Editing a minibinder against a hemin ABC transporter ATP-binding protein

The target was the hemin ABC transporter ATP-binding protein from Actinomycetes.

Target sequence: MTKLTPGQALVARDVHVAIGGRPIVTDVDLELGAGEIVALVGPNGCGKSTLLSGLAGLRPLAAGSVTVAGADLGSLSPVELARRRALVTQSHREDNPFLVHEVVEMGRFPWSRTERAAQSAAVVEAALTQCDLLQVRDRPFSQLSGGQQARVALARALAQQTPILMLDEPTAALDIHHQERLLTILSERRHDGGAVLIVVHDLSLAAAYADRVLVMKGGTMVAAGPTRGVMTAELLSEVYEHPVLTWIHPDTGQFLVVPDRTAPGRATLGRTNGSAGYPPPVPRRSD

Starting binder: MDEEREIIEELFKQIAKKLPDSDDEEFERFYEKLRDYFETNNLTENQLINIIVILTDLLEALEGD

The predicted pose of the binder on its target:
């Protein structure tokens, strides 16, 4: 596994990304450190996936620069880039002709012409084990559930053994058991000095697992910093245009971030009764 | 859909130019499996997009050498 030098693993300066000439991401700066989990959050359509694709080198930058594991993104060949970062995309891939282990083996493509190729079988087996996929390794990928396919995508990225891991909504198809297993894997990666940039919709996951949070809205970065300093009720309520509550669990110290679901209690003044038949929400203690 | 098929054919052509100079039997196996899958099935738009992603990854690995 390629090791990061202590310091910054990914640095973006004045990044702009356009699609079809239309600006989507504007003037974004960010830094991702070795041994760090950074979460990127914000409303749908604010440019998170577009930014991630630019940082990963899958989409050209309209302006600005990105440094990936110490090298300018624009100076790297595709294979050199693939040795520095792995990307788990938001999966809507339904089908391919490969077995599960073959999909994971694709993560070894960047190493096939290096001395590390001798380790690829063991690396693939370790990734399959880590993602709980050994029992289905010989099944066609297309026969897997969406959650299993998401775990295969993670296993392929882990098999790539890069210092930087970028994930685009990797928990969307997972139940709570597999969400927590994925986040544990990322925490272990961080402990081993890896750098993790993760896009999540679930604010509670960012609150629990990220060292720092980046908040986007309207194609720009509106806040960045340590998780508890950035994920405030005031900022998140403004960004998501709905009241957001924050809470320190009195027994565990866990930082919790949830939407305020008691606000719809006045919904009878022009809203549907879609929640009819549910008990009233339990009052929450927030400041 | 015709646009995706044209992209796939171009990717196959680019990869085929590089495979004979390569010692990567694994890449040849992946190429052949994808080629057979593409040629012998009626594929949906999503399936064609998945092929494009895999072929792009394969081409990128070949071009790095």
């Amino acid at each position: 596994m390629t090791k990061l030098t202590p310091g910054q693993a990914l640095v973006a300066r004045d990044v702009h990304v356009a699609i079809g000439g239309r600006p989507i991401v504007t003037d974004v700066d960010l830094e991702l450190g070795a041994g760090e989990i950074v979460a990127l959050v914000g409303p749908n359509g604010c440019g998170k996936s577009t930014l991630l694709s630019g940082l990963a080198g899958l989409r050209p930058l309209a302006a600005g620069s990105v440094t990936v594991a110490g090298a300018d993104l624009g100076s790297l060949s595709p294979v050199e880039l693939a040795r520095r970062r792995a990307l788990v995309t938001q999966s809507h891939r339904e089908d391919n002709p490969f077995l599960v282990h073959e999909v994971v083996e694709m993560g070894r493509f960047p190493w096939s012409r290096t001395e590390r190729a001798a380790q690829s079988a063991a690396v693939v087996e370790a990734a399959l084990t880590q993602c709980d996929l050994l029992q289905v390794r010989d099944r066609p990928f297309s026969q897997l559930s969406g959650g299993q396919q998401a775990r295969v995508a993670l296993a392929r990225a882990l098999a790539q053994q890069t210092p930087i891991l970028m994930l685009d909504e990797p928990t969307a198809a997972l139940d709570i058991h597999h969400q927590e297993r994925l986040l544990t894997i990322l925490s272990e990666r961080r402990h081993d000095g890896g750098a993790v940039l993760i896009v999540v919709h679930d604010l509670s996951l960012a609150a629990a697992y990220a060292d720092r949070v980046l908040v986007m809205k309207g194609g720009t970065m509106v806040a960045a910093g340590p998780t508890r300093g950035v994920m405030t009720a005031e900022l998140l309520s403004e960004v998501y245009e709905h009241p957001v509550l924050t809470w320190i669990h009195p027994d565990t110290g866990q930082f919790l971030v949830v939407p305020d679901r008691t606000a719809p209690g006045r919904a009878t003044l022009g809203r549907t009764n879609g929640s009819a038949g549910y008990p009233p929400p339990v009052p929450r203690r927030s400041d | 859909m015709d646009e995706e098929r044209e992209i796939i054919e171009e990717l196959f052509k680019q990869i085929a130019k590089k495979l004979p100079d390569s010692d990567d039997e694994e890449f040849e196996r992946f190429y052949e499996k994808l080629r057979d899958y593409f040629e012998t099935n009626n594929l949906t738009e999503n399936q064609l997009i998945n092929i494009i992603v895999i072929l792009t990854d394969l081409l990128e690995a070949l071009e790095g050498d």

No binding experiments support what follows; the structures and outcomes are all computed predictions.

After L34K/I54V, the binder was predicted to hold the target far more loosely than the starting design, which remained the baseline. L34, on the binder's second helix, had rested against target P97 and F98, while I54, on its third helix, met target F98 and M106. The variant could not be placed reliably on the target. Adding a charge and shortening a side chain plausibly spoiled this hydrophobic patch from both sides.

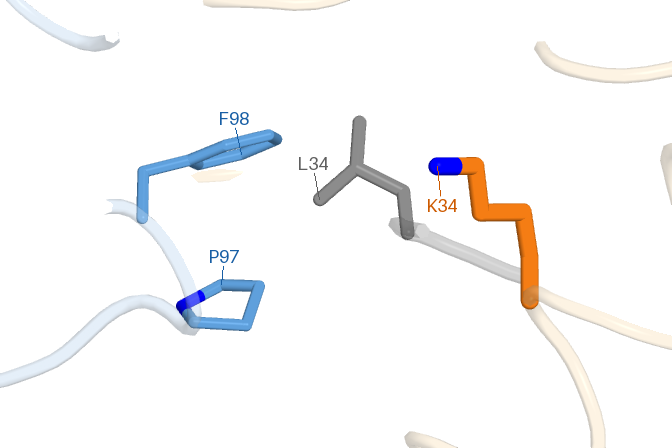
L34K overlaid on the earlier pose near target P97 and F98, with the old side chain gray, the new one orange and target residues blue. Here and below, any dashes link polar atoms that lie close in one sampled model; the text follows the consensus of the predictions, so the two can differ.

With K33L/Q47Y installed, the design was modelled as a far inferior binder and was dropped. Binder K33 had lain against target F98 and formed a salt bridge with E102, and binder Q47 had hydrogen-bonded to target D95. No dependable complex emerged. Leucine cannot pair with a carboxylate, and tyrosine is bulkier and stiffer than glutamine, so either edit could have been responsible.

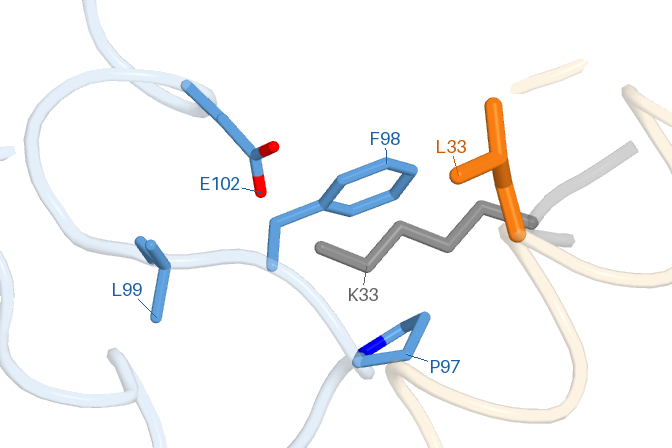
K33L overlaid on the earlier pose, with target P97, F98, L99 and E102.

The L34Y/L58S variant was a far weaker predicted hit than the baseline, and its position on the target was uncertain. Tyrosine may have been too large for the space binder L34 filled beside target P97 and F98. Binder L58 had only grazed target F109, but a small polar serine would remove hydrophobic surface near that ring. Neither edit was kept.

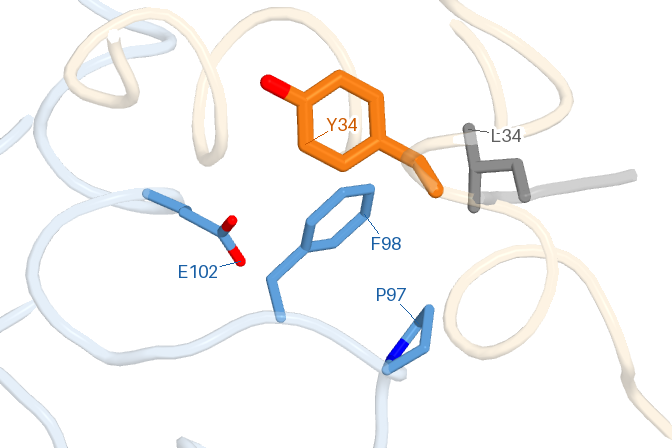
L34Y overlaid on the earlier pose, with target P97, F98 and E102.

After F27L/K33M, the computed hold was far looser, and the baseline stood. Binder F27 had leaned on target F109 and S112, but the variant gave no trustworthy structure for comparison. Methionine preserves much of the length of binder K33 without its charge, making the loss of the salt bridge to target E102 a plausible cause.

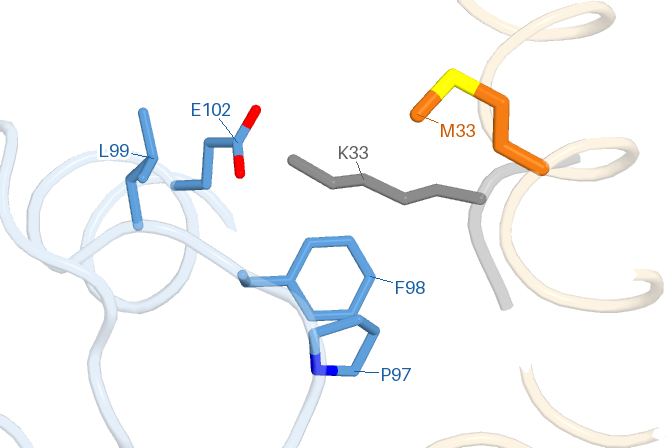
K33M overlaid on the earlier pose, with target P97, F98, L99 and E102.

With L58I/D65N installed, the design was predicted to be a far superior binder and became the baseline. Where binder L58 had skimmed target F109, I58 sat against it. Binder D65 had lacked a lasting partner, whereas N65 contacted target R113. Isoleucine branches closer to the backbone and may have fitted the ring better, although the two contributions could not be separated. Charge alone would not have suggested removing an acid near an arginine.

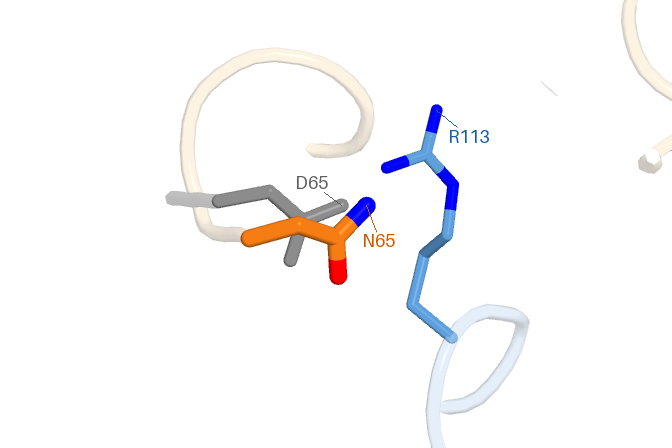
D65N beside target R113.

The Q47R/E63S variant came out as a weaker predicted hit than this new baseline and was set aside. Binder R47 replaced the glutamine's hydrogen bond to target D95 with a salt bridge, while binder position 63 had no stable target contact before or after. These contacts did not explain the decline, but they showed that a new salt bridge need not mean a better design.

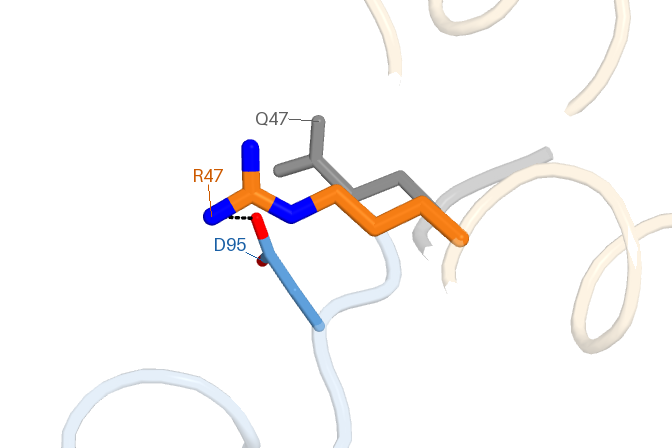
Q47R beside target D95.

After K33H/N65H, the binder was expected to grip far more loosely than the baseline, and both edits were discarded. Binder K33 had touched target P97 and F98 while pairing with E102, and binder N65 had met target R113. The new contacts could not be established. Histidine is shorter than lysine and mostly neutral, so it probably could not maintain the salt bridge.

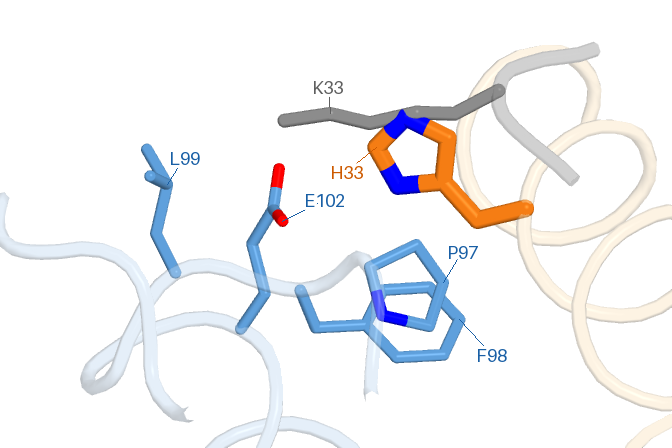
K33H with target P97, F98, L99 and E102.

With D24F/Q47Y in place, the prediction was for a far inferior binder with no well-defined placement, so the baseline stayed. Binder D24, in a loop, had only brushed target S112, and phenylalanine there might have been left exposed to water. Q47Y again removed the glutamine that bonded to target D95. Its presence in two large losses cast suspicion on it, though neither tested it alone.

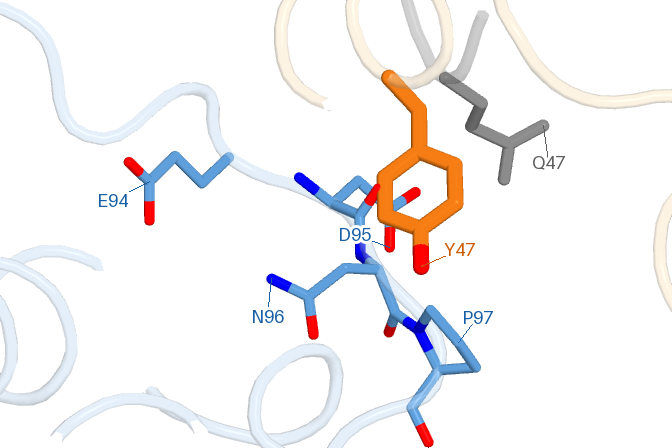
Q47Y overlaid on the earlier pose, with target E94, D95, N96 and P97.

The K33M/E60L variant was computed to be a far weaker hit and was rejected. Binder E60 had rested on target P78; what leucine did there was unclear, because the binder found no convincing position. Once more, a large loss accompanied removal of the positive charge facing target E102.

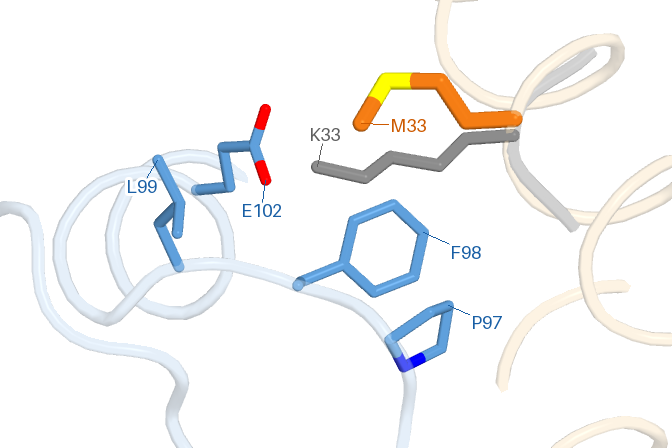
K33M laid onto the earlier pose, near target P97, F98, L99 and E102.

After Y37F/N65T, the modelled grip was far looser than the baseline's, and neither edit was retained. Binder F37 still lay against target N96 and P97, as the tyrosine had, but binder T65 lost the contact with target R113. That loss may have mattered, as may the missing tyrosine hydroxyl beside a partly polar target loop.

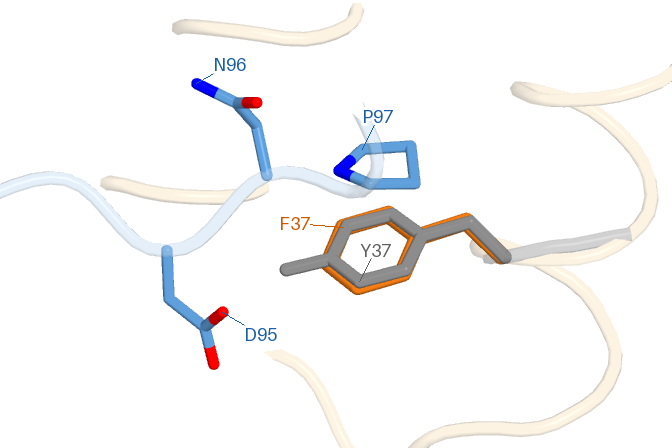
Y37F with target D95, N96 and P97.

With N50H/A61G installed, the design was predicted to be a far inferior binder and went no further. Binder N50 had touched target E94 and hydrogen-bonded to the backbone of D95; H50 contacted and bonded to target N96 instead. Binder A61 had pressed on target F109, whereas G61 only skimmed target F109, S112 and R113. Binder R29 also lost its salt bridge to target E105. Glycine removes a methyl group and tends to destabilize helices, which may have added to the cost of the rearranged polar contacts.

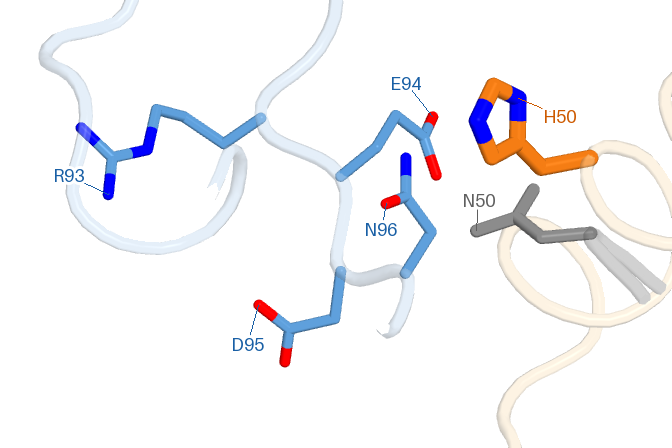
N50H with target R93, E94, D95 and N96.

The F27M/E60D variant was a stronger predicted hit and became the baseline. Binder M27 kept the contact with target F109 but gave up S112, and binder D60 stayed against target P78. A flexible methionine may have settled against the target's ring more easily than phenylalanine, but no added contact accounted for the gain.

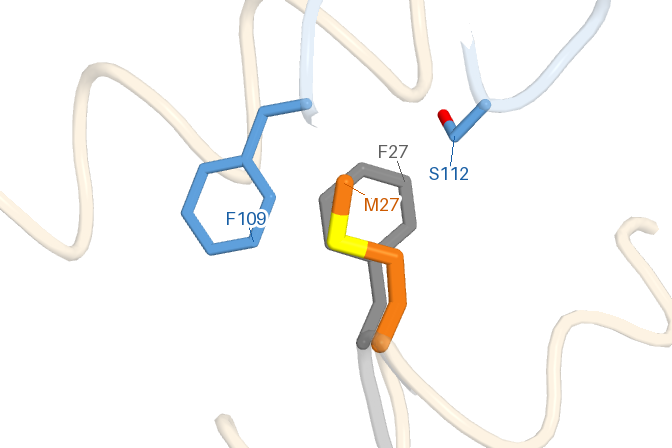
F27M with target F109 and S112.

After E25K/M27L, the binder was predicted to hold on more tightly than that baseline, and both edits were carried forward. Binder L27 reached target S112 as well as F109, and nearby binder D24 gained a hydrogen bond to S112. Binder position 25 had no persistent target contact with either residue, though reversing its charge could have eased repulsion within an acidic stretch of the binder. Leucine's presence in this gain suggested that K33M had been the trouble in F27L/K33M, although the surrounding sequence differed.

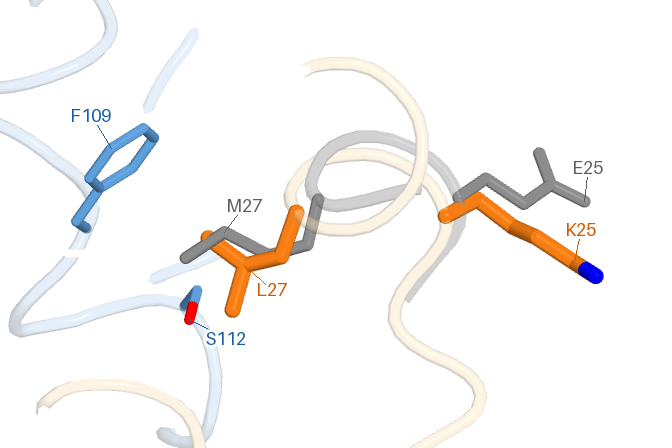
M27L and E25K, with target F109 and S112.

With S22T/E26K installed, the design was modelled as an inferior binder, leaving the baseline unchanged. Binder T22 made fuller contact with target R113 than serine had. Binder E26 had sat near the like charge of target E105, and K26 removed that repulsion but made only glancing contact. Both changes looked helpful locally, so the contacts left the result unexplained.

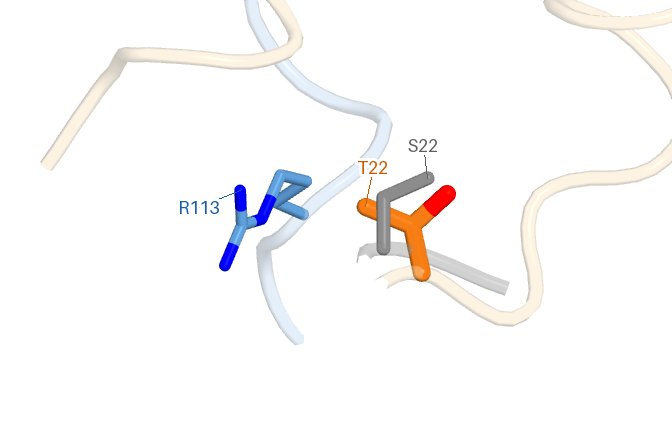
S22T beside target R113.

The E28D/N50V variant was a far weaker computed hit, with no reliable bound arrangement, and was dropped. Binder E28 had made no lasting target contact, and in this baseline binder N50 only brushed target E94 and D95. Valine may have suited that acidic loop poorly, and aspartate favors helices less than glutamate, but such light contacts did not explain so large a loss.

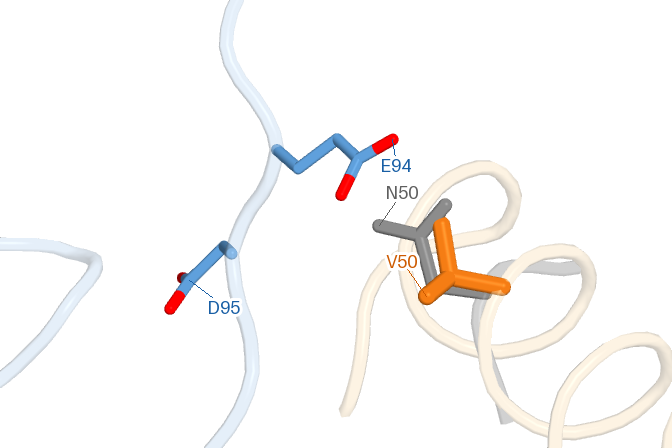
N50V overlaid on the earlier pose, with target E94 and D95.

The best design overall carried E25K/F27L/L58I/E60D/D65N. It had a confidently modelled interface and was predicted to bind far better than the start.

Final binder: MDEEREIIEELFKQIAKKLPDSDDKELERFYEKLRDYFETNNLTENQLINIIVILTDILDALEGN

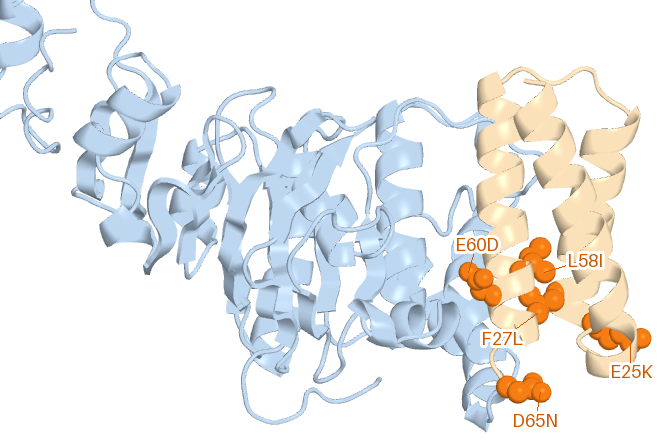
The whole final complex, with the target pale blue, the binder pale orange and side chains that differ from the start as orange spheres.

For this target, the predictions favored a hydrophobic center covering its P97, F98, M106 and F109. Binder F30 spanned the last three, with binder L34 and I54 flanking target F98 and binder Y37 resting on target P97. Around target F109, the preferred binder residues were aliphatic: leucine at 27, isoleucine at 58 and alanine at 61, joined by a contact from D57.

Around that center, the predictions favored specific polar partners: binder K33 for target E102 and the P97 backbone, binder R29 for target E102 and E105, binder Q47 for target D95, and binder D24 for target S112. Binder D60 lay against target P78. Asparagine was favored at binder positions 50 and 65, although neither was a main contact in the final model, where target R113 was held by a backbone hydrogen bond with binder L62.

The predictions disfavored variants that removed the binder's lysine at 33, put a charged or aromatic residue at 34, replaced Q47 or N50, or trimmed the side chains at 37, 54, 58 or 61. Because every variant paired two edits, these preferences remained inferences about the individual positions.